Biochemist: The target is prefoldin subunit 2 from Pucciniales, the rust fungi, though the sequence may cover just one domain. The binder is a 94-residue minibinder.

Target: MATPRPSNQELVQTVRSLREEIRTLDAKASQLDRDLEEYGVVMDTLKKAEPDRKCFRLVGGVLVGRTVKEILPGLEQQRSNIDEVLKSLASHYQKKSVELQEYQQKWNIKITTAPS

Starting design: GRLRVTLDPEERRPLRVEFELIVRYRGGGVRSQPFRVDTAEEFAEIIARNIARARFGLFVVPKPDMDEEEEEAAAEQMRRILERVLEAARRAAQ

Modelled complex:
């Protein structure tokens, strides 16, 4: 069943929008990967320490002072939350990449410039 | 750039502690490094130097070799110094 081809202006805008979404998802994922690395080193170090040792965390202009055993569960939960967001971002990235590819194929769109 | 920190008399009491410092630097990479200090000023300087280089937070994990009462006093002194460094860092960012 044939559907009317969108205008060239509509085609360009849709491709541009999809590419921007993909770029945004990639940037967010990259930032979260860096955050995961930090949690990994911190948790590895803290797991070697005695549970009752003091641990001061300075982040975002805030000081939190607790014991290792009190901080670890929160860090584990925060790392897990980041992993979940990364999985969601990876899924969204793949879906948008496929959506862009299918849109380009459906309307026989040729792109001569790289996305920025 | 070095952050300058002024300590009040209670913060300047003798402070002999070991601690682990975990920092994420702006150029990337994460370090976990042990330190040993013999004065409050040494502690403040190490924190001030590293907080200026840190991209995101840092962790200070004390390892005092002392009895429970001395450990609590040292931890409280470290806490006050850390708050002083954060206050100075916030002012420098304005």
């Amino acid at each position: 069943m044939a559907t009317p081809r969108p205008s060239n202006q509509e085609l360009v805008q849709t491709v541009r929008s999809l590419r921007e979404e993909i770029r945004t998802l990639d940037a967010k994922a990259s930032q979260l990967d860096r955050d995961l690395e930090e949690y990994g080193v911190v948790m590895d170090t803290l797991k070697k320490a005695e549970p009752d040792r003091k641990c001061f965390r300075l982040v975002g202009g805030v000081l939190v002072g607790r014991t290792v055993k009190e901080i670890l569960p929160g860090l584990e939960q925060q790392r897990s939350n980041i992993d979940e967001v990364l999985k969601s971002l990876a899924s969204h990235y793949q879906k948008k990449s496929v959506e862009l590819q299918e849109y380009q194929q459906k309307w026989n769109i040729k792109i001569t410039t790289a996305p920025s | 750039g070095r952050l300058r920190v002024t300590l009040d008399p209670e913060e300047r009491r003798p402070l002999r502690v070991e601690f682990e410092l975990i920092v994420r630097y702006r150029g990337g990479g994460v370090r976990s490094q042990p330190f040993r200090v013999d004065t409050a000023e040494e502690f403040a300087e190490i924190i001030a130097r590293n907080i200026a280089r840190a991209r995101f937070g840092l962790f200070v994990v004390p390892k005092p070799d002392m009895d429970e009462e001395e450990e609590e006093a040292a931890a409280e002194q470290m806490r006050r110094i850390l708050e002083r460094v954060l206050e100075a860092a916030r002012r420098a960012a304005q």

What does the site look like?

Structural biologist: It combines a helical face, including target Asp35, Glu38, Tyr39, Val41, Val42 and Thr45, with strands bearing Cys55 through Val59 and Leu63. Neighboring loops contribute Arg53, Lys54 and Gly61. All the structures and outcomes here are model predictions, untested by experiment.

Biochemist: Take isoleucine 22 to arginine, in the binder's first strand.

Structural biologist: That is predicted to impair binding severely. Ile22 rests against target Val42 and Thr45, whereas the arginine variant has no reliable placement on the target. A long, charged side chain probably suits this largely nonpolar patch poorly.

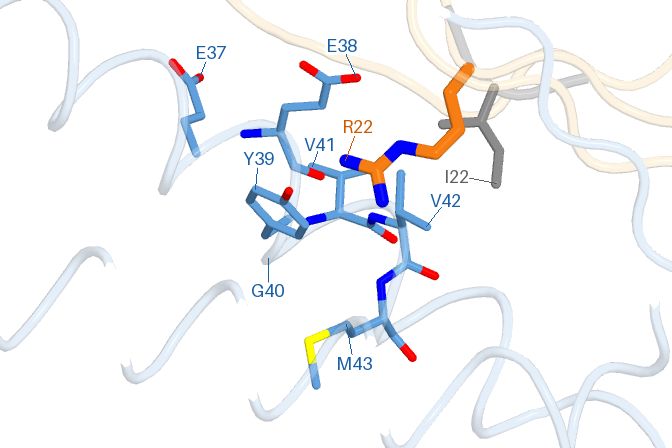
Isoleucine 22 to arginine, overlaid on the earlier pose near target Val41 and Val42, with the old side chain gray, the new one orange and target residues blue. These views use one predicted model apiece and draw its polar contacts as dashes; only those that persist from model to model count as bonds in the text.

Biochemist: What about glutamate 72 to histidine, in the second helix?

Structural biologist: The calculation is indifferent. Glu72 forms a salt bridge with target Lys54, and histidine makes no lasting contact, so that charge pair appears dispensable. We keep the starting design.

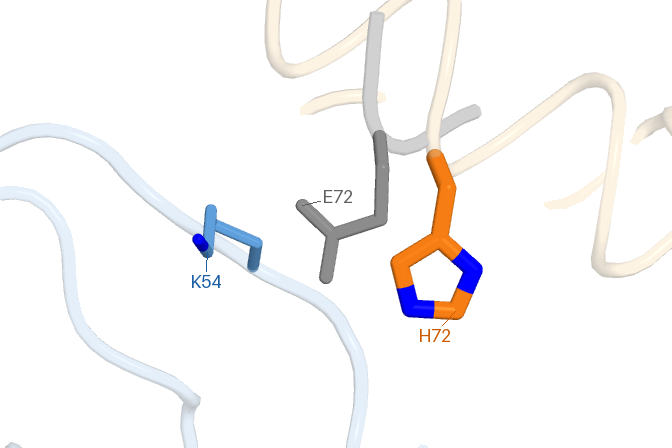
Glutamate 72 to histidine, beside target Lys54.

Biochemist: And phenylalanine 56 to glutamate, in the binder's third strand?

Structural biologist: It is predicted to improve binding, and this becomes the best design so far. The phenylalanine only grazes target Asp35 and Glu38; the glutamate grazes target Leu58 and Val59 instead. Elsewhere, binder Pro64 settles against target Arg53, while binder Glu72 loses its salt bridge. Such light contacts at position 56 leave the gain unexplained.

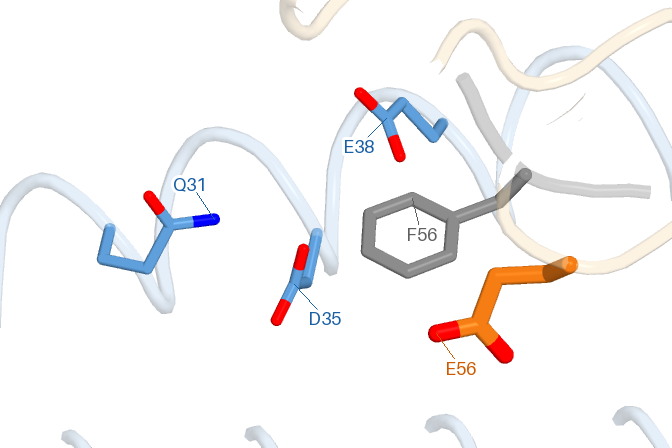
Phenylalanine 56 to glutamate, with target Gln31, Asp35 and Glu38.

Biochemist: With Glu56 in place, how does lysine 63 to proline fare, in the loop after that strand?

Structural biologist: The calculation disfavors it. Proline sits more closely against target Arg53 than lysine does, but the binder shifts. Its third strand changes backbone hydrogen-bond partners, and its Phe59 leaves target Val42. Proline's rigidity may constrain the loop awkwardly.

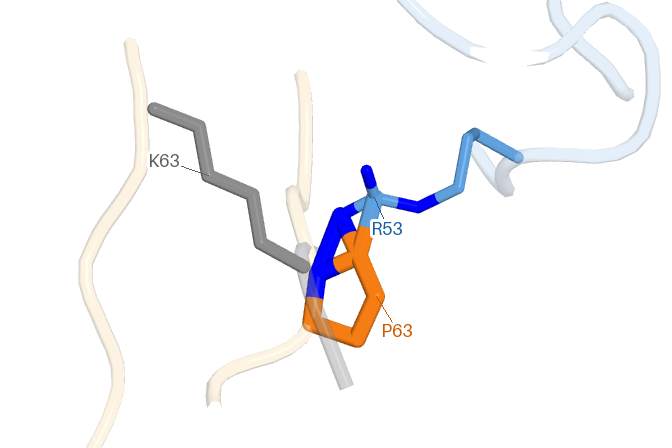
Lysine 63 to proline, next to target Arg53.

Biochemist: Back in the third strand, what does arginine 55 to histidine do?

Structural biologist: Predicted binding is essentially unchanged. In this pose the arginine only brushes target Gln31 and Asp35, so little seems to be lost when histidine makes no consistent contact. Arg55 stays.

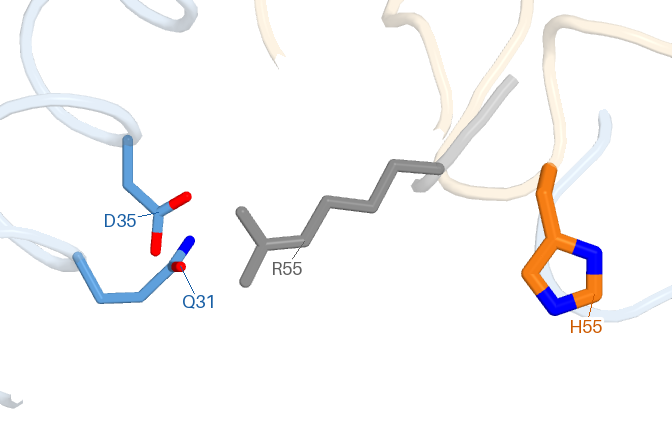
Arginine 55 to histidine, with target Gln31 and Asp35.

Biochemist: Suppose we change isoleucine 22 to glutamine, which is uncharged.

Structural biologist: It is strongly disfavored. Isoleucine's packing against target Val42 and Thr45 gives way to a complex that cannot be modelled with confidence. Since arginine does the same, the likely requirement is a compact hydrophobic side chain, and merely avoiding charge is not enough.

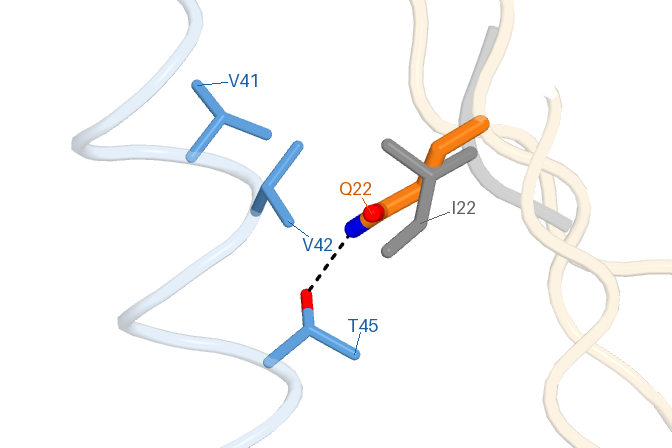
Isoleucine 22 to glutamine, with target Val41, Val42 and Thr45.

Biochemist: What happens with glycine 29 to methionine, in the second strand?

Structural biologist: Binding is predicted to be greatly impaired. The backbone of Gly29 hydrogen-bonds to target Glu38, and with methionine no dependable pose emerges. That close approach may leave no room for a side chain, or the strand may need glycine's conformational freedom.

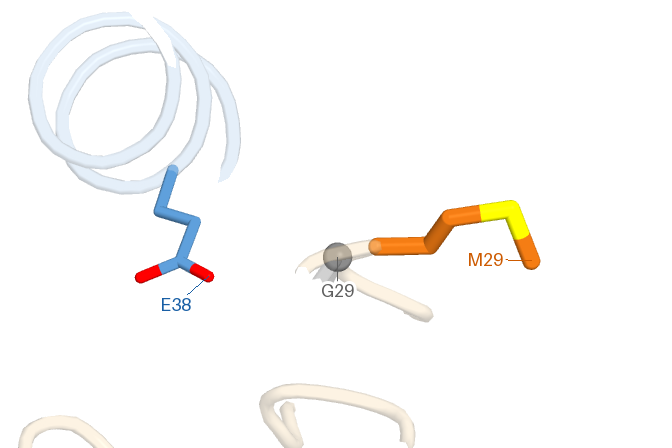
Glycine 29 to methionine, beside target Glu38.

Biochemist: And the binder's valine 60 to serine, in the third strand?

Structural biologist: The calculation disfavors that heavily. Val60 makes a backbone hydrogen bond with target Phe56, while the serine variant has no convincing binding mode. Serine has the same backbone groups, so the cause is presumably indirect: valine favors a strand conformation and offers nonpolar surface that serine lacks.

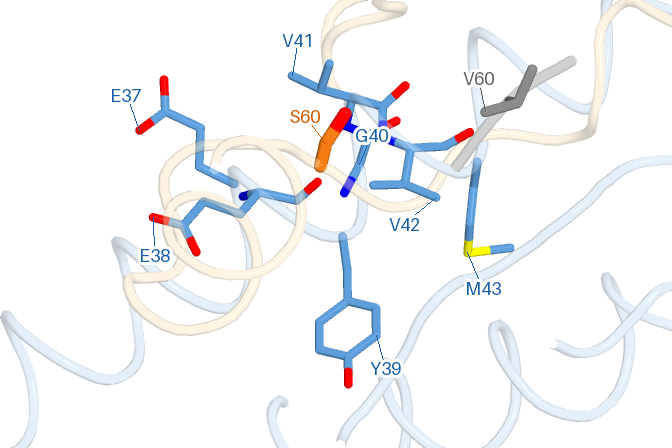
Valine 60 to serine, overlaid on the earlier pose, with target Glu38, Tyr39, Val41 and Val42.

Biochemist: How about valine 30 to isoleucine, adding one carbon in the second strand?

Structural biologist: It is predicted to impair binding. Valine lies against target Glu38 and Val41; isoleucine lies against Glu38 and Tyr39, and the binder moves. Binder Arg24 trades its salt bridge with target Asp35 for a hydrogen bond to Tyr39, and binder Phe59 loses target Val42. The space seems closely matched to valine.

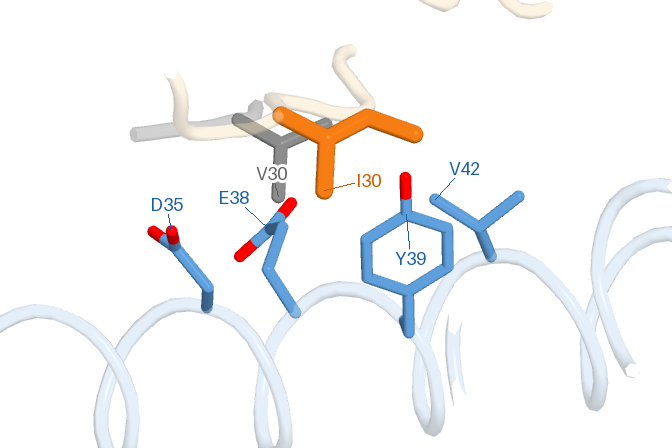
Valine 30 to isoleucine, with the old binder overlaid on the new pose near target Glu38 and Tyr39.

Biochemist: What of methionine 66 to glutamate, in a binder loop?

Structural biologist: That is disfavored, although neither residue holds a contact with the target. The pose shifts, breaking salt bridges from binder Arg24 to target Asp35 and from binder Glu71 to target Arg53. The local contacts do not say why; an effect on the loop's own shape is one possibility.

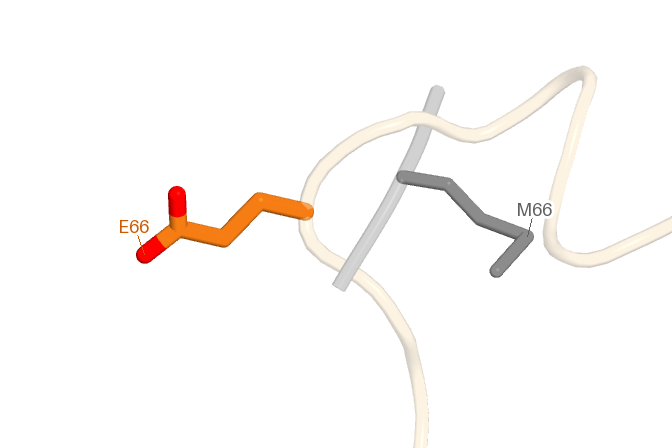
Methionine 66 to glutamate, with no target residue near enough to draw.

Biochemist: What follows from arginine 24 to asparagine, in the first strand?

Structural biologist: The prediction is for impaired binding. Arg24 forms salt bridges with target Asp35 and Glu38 and also lies along the latter. Asparagine, shorter and neutral, scarcely reaches Glu38, and the binder slips into a different strand pairing. This acidic patch appears to want a long, positive side chain.

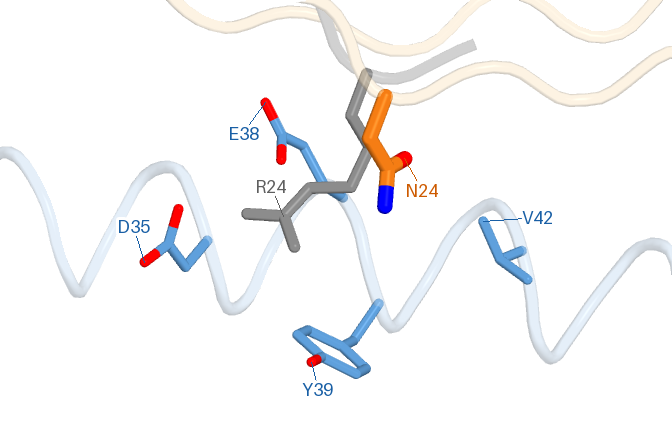
Arginine 24 to asparagine, with target Asp35, Glu38, Tyr39 and Val42.

Biochemist: And the binder's glycine 57 to leucine, in the third strand?

Structural biologist: The calculation favors it, making this the best design so far. Glycine only skims target Leu58 and Val59. Leucine packs against target Leu58 and makes a backbone hydrogen bond to it, taking over both roles from binder Leu58. As the pose shifts, binder Glu56 gains a salt bridge with target Arg57, though binder Phe59 leaves target Val42. Other variants rearrange this pairing without benefit, so the added hydrophobic contact and a firmer strand probably matter.

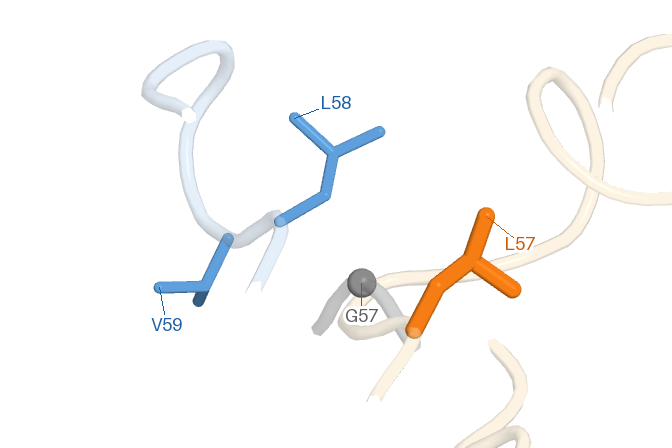
Glycine 57 to leucine, with target Leu58 and Val59.

Biochemist: Carrying Glu56 and Leu57 forward, what about valine 30 to leucine?

Structural biologist: Leucine is predicted to impair binding. Like isoleucine, it exchanges target Val41 for Tyr39 while keeping Glu38. Despite new contacts elsewhere, binder Ile22 loses target Thr45, and binder Arg24 loses its salt bridge with Glu38. Both larger residues seem to crowd this spot.

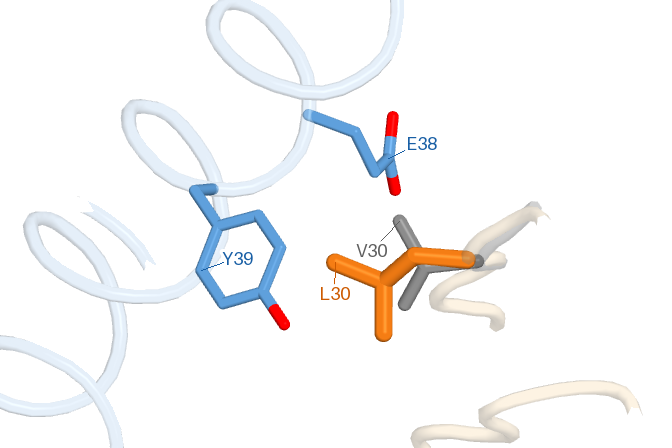
Valine 30 to leucine, with the old binder overlaid on the new pose near target Glu38 and Tyr39.

Biochemist: How does the binder's arginine 55 to methionine come out?

Structural biologist: It is strongly disfavored. Arg55 now forms a salt bridge with target Asp35, and the methionine variant cannot be placed reliably. Histidine was tolerated when the arginine made only glancing contact, so the charge may have become important in the shifted pose. Methionine may also suit these acidic surroundings less well than a polar residue.

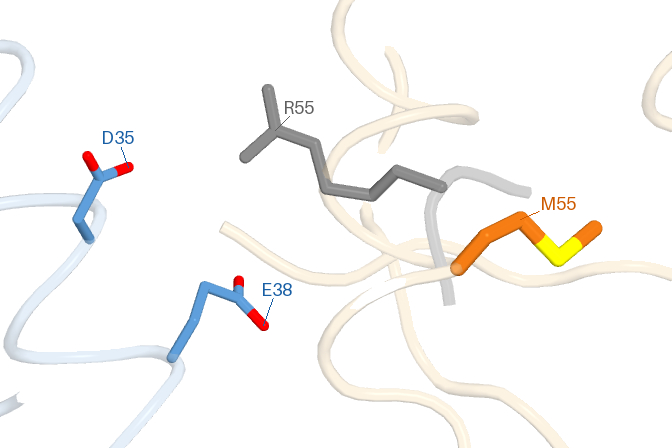
Arginine 55 to methionine, with target Asp35 and Glu38.

Biochemist: Returning to the loop, what about lysine 63 to tyrosine?

Structural biologist: The calculation sees no real difference. Lysine now lies against target Arg53, which tyrosine only brushes. Binder Ala75 gains contact with target Phe56 while binder Met78 and Leu82 lose it, among other exchanges. We keep lysine, but this tolerance suggests that proline's drawback is its backbone constraint.

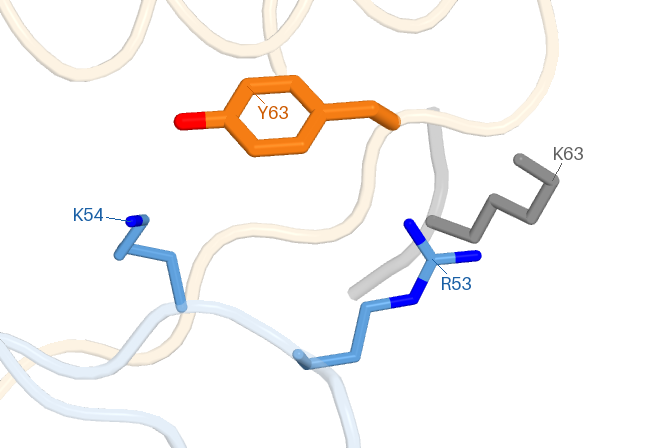
Lysine 63 to tyrosine, with target Arg53 and Lys54.

Biochemist: And the binder's glutamate 56 to histidine?

Structural biologist: That substitution is predicted to impair binding. Glutamate packs against target Arg57 and Val59 and forms a salt bridge with the arginine; histidine retains only Val59. Glutamate thus outperforms both ring-shaped side chains tried here, and in this pose its negative charge is the likely advantage.

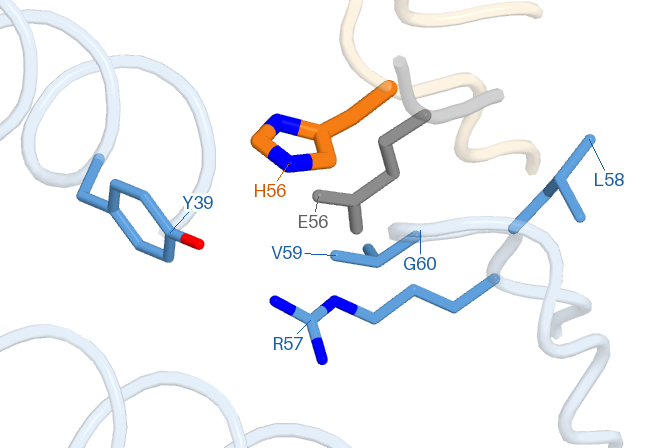
Glutamate 56 to histidine, with target Tyr39, Arg57 and Val59.

Biochemist: Next door, what does leucine 57 to phenylalanine do?

Structural biologist: It is neutral in the calculation. Phenylalanine preserves both the backbone hydrogen bond and the packing with target Leu58. Either hydrophobic side chain apparently serves, with no benefit from the extra bulk, so Leu57 stays.

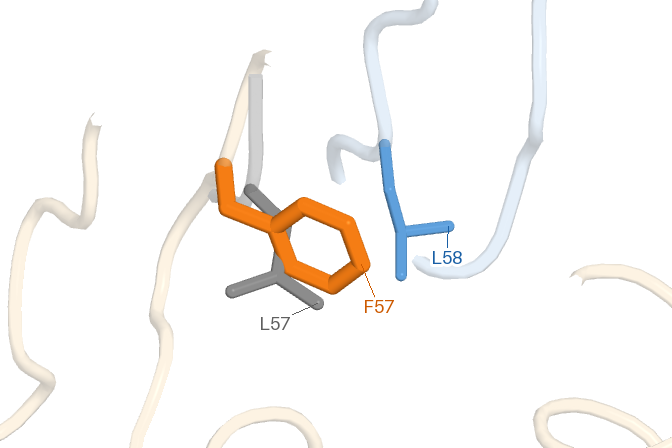
Leucine 57 to phenylalanine, beside target Leu58.

Biochemist: What about arginine 90 to glutamine, near the end of the second helix?

Structural biologist: Predicted binding stays about level. Arginine hydrogen-bonds to the backbone of target Gly61, which glutamine hardly reaches. That peripheral bond seems to contribute little, and the substitution is not carried forward.

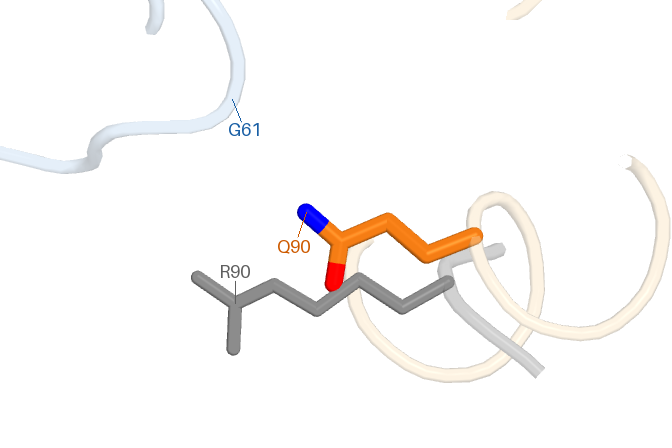
Arginine 90 to glutamine, near target Gly61.

Biochemist: And proline 62 to leucine, in the loop after the third strand?

Structural biologist: This is predicted to improve binding, and it is kept. Both residues make only slight contact with target Arg53. Packing against that arginine passes from binder Lys63 to Pro64, while binder Met78 leaves target Phe56 and binder Arg90 loses its hydrogen bond. The contacts give no clear explanation, though removing a proline may let the loop settle more comfortably.

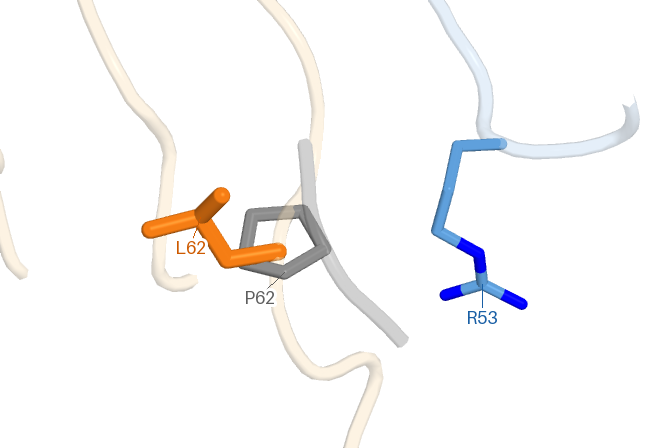
Proline 62 to leucine, next to target Arg53.

Biochemist: Which design is best overall?

Structural biologist: That one, combining phenylalanine 56 to glutamate, glycine 57 to leucine and proline 62 to leucine. The calculation strongly favors it over the start and models its interface with confidence.

Final design: GRLRVTLDPEERRPLRVEFELIVRYRGGGVRSQPFRVDTAEEFAEIIARNIARARELLFVVLKPDMDEEEEEAAAEQMRRILERVLEAARRAAQ

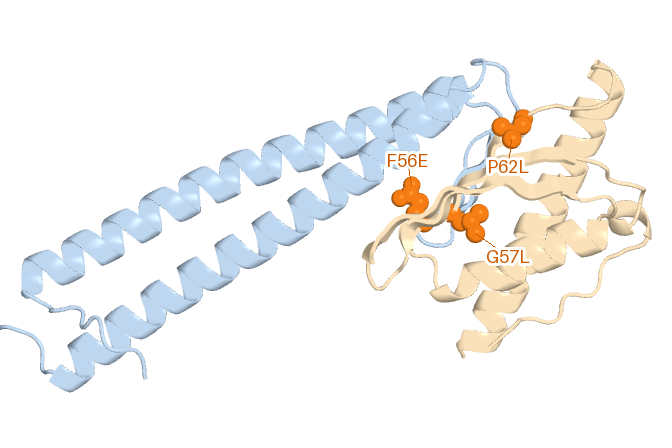
The whole final complex, with the target pale blue, the binder pale orange and the side chains that differ from the start as orange spheres.

Biochemist: So what does this target want from a binder?

Structural biologist: The predictions favor a binder strand that pairs with the target's strand. In the final design, binder Leu57, Phe59 and Val61 make backbone hydrogen bonds with target Leu58, Phe56 and Lys54, respectively. The calculation prefers a hydrophobic residue at binder position 57, valine at 60 and leucine over proline at 62. Binder Leu82 and Leu86 add nonpolar cover over target Phe56, Leu58 and Leu63, although no variant tests them.

Against the target's helix, the predictions favor a close fit: binder Ile22 on Val42 and Thr45, a glycine at 29 and nothing larger than valine at 30. They also favor matched charges, with binder Arg24 and Arg55 facing the acidic patch of target Asp35 and Glu38, and binder Glu56 facing target Arg57. The outlying polar contacts of binder Glu72 and Arg90 look optional.

On these predictions, the things to avoid in the binder are polar residues at 22 or 60, added bulk at 29 or 30, loss of those matched charges in the final pose, proline at 63 and glutamate at 66.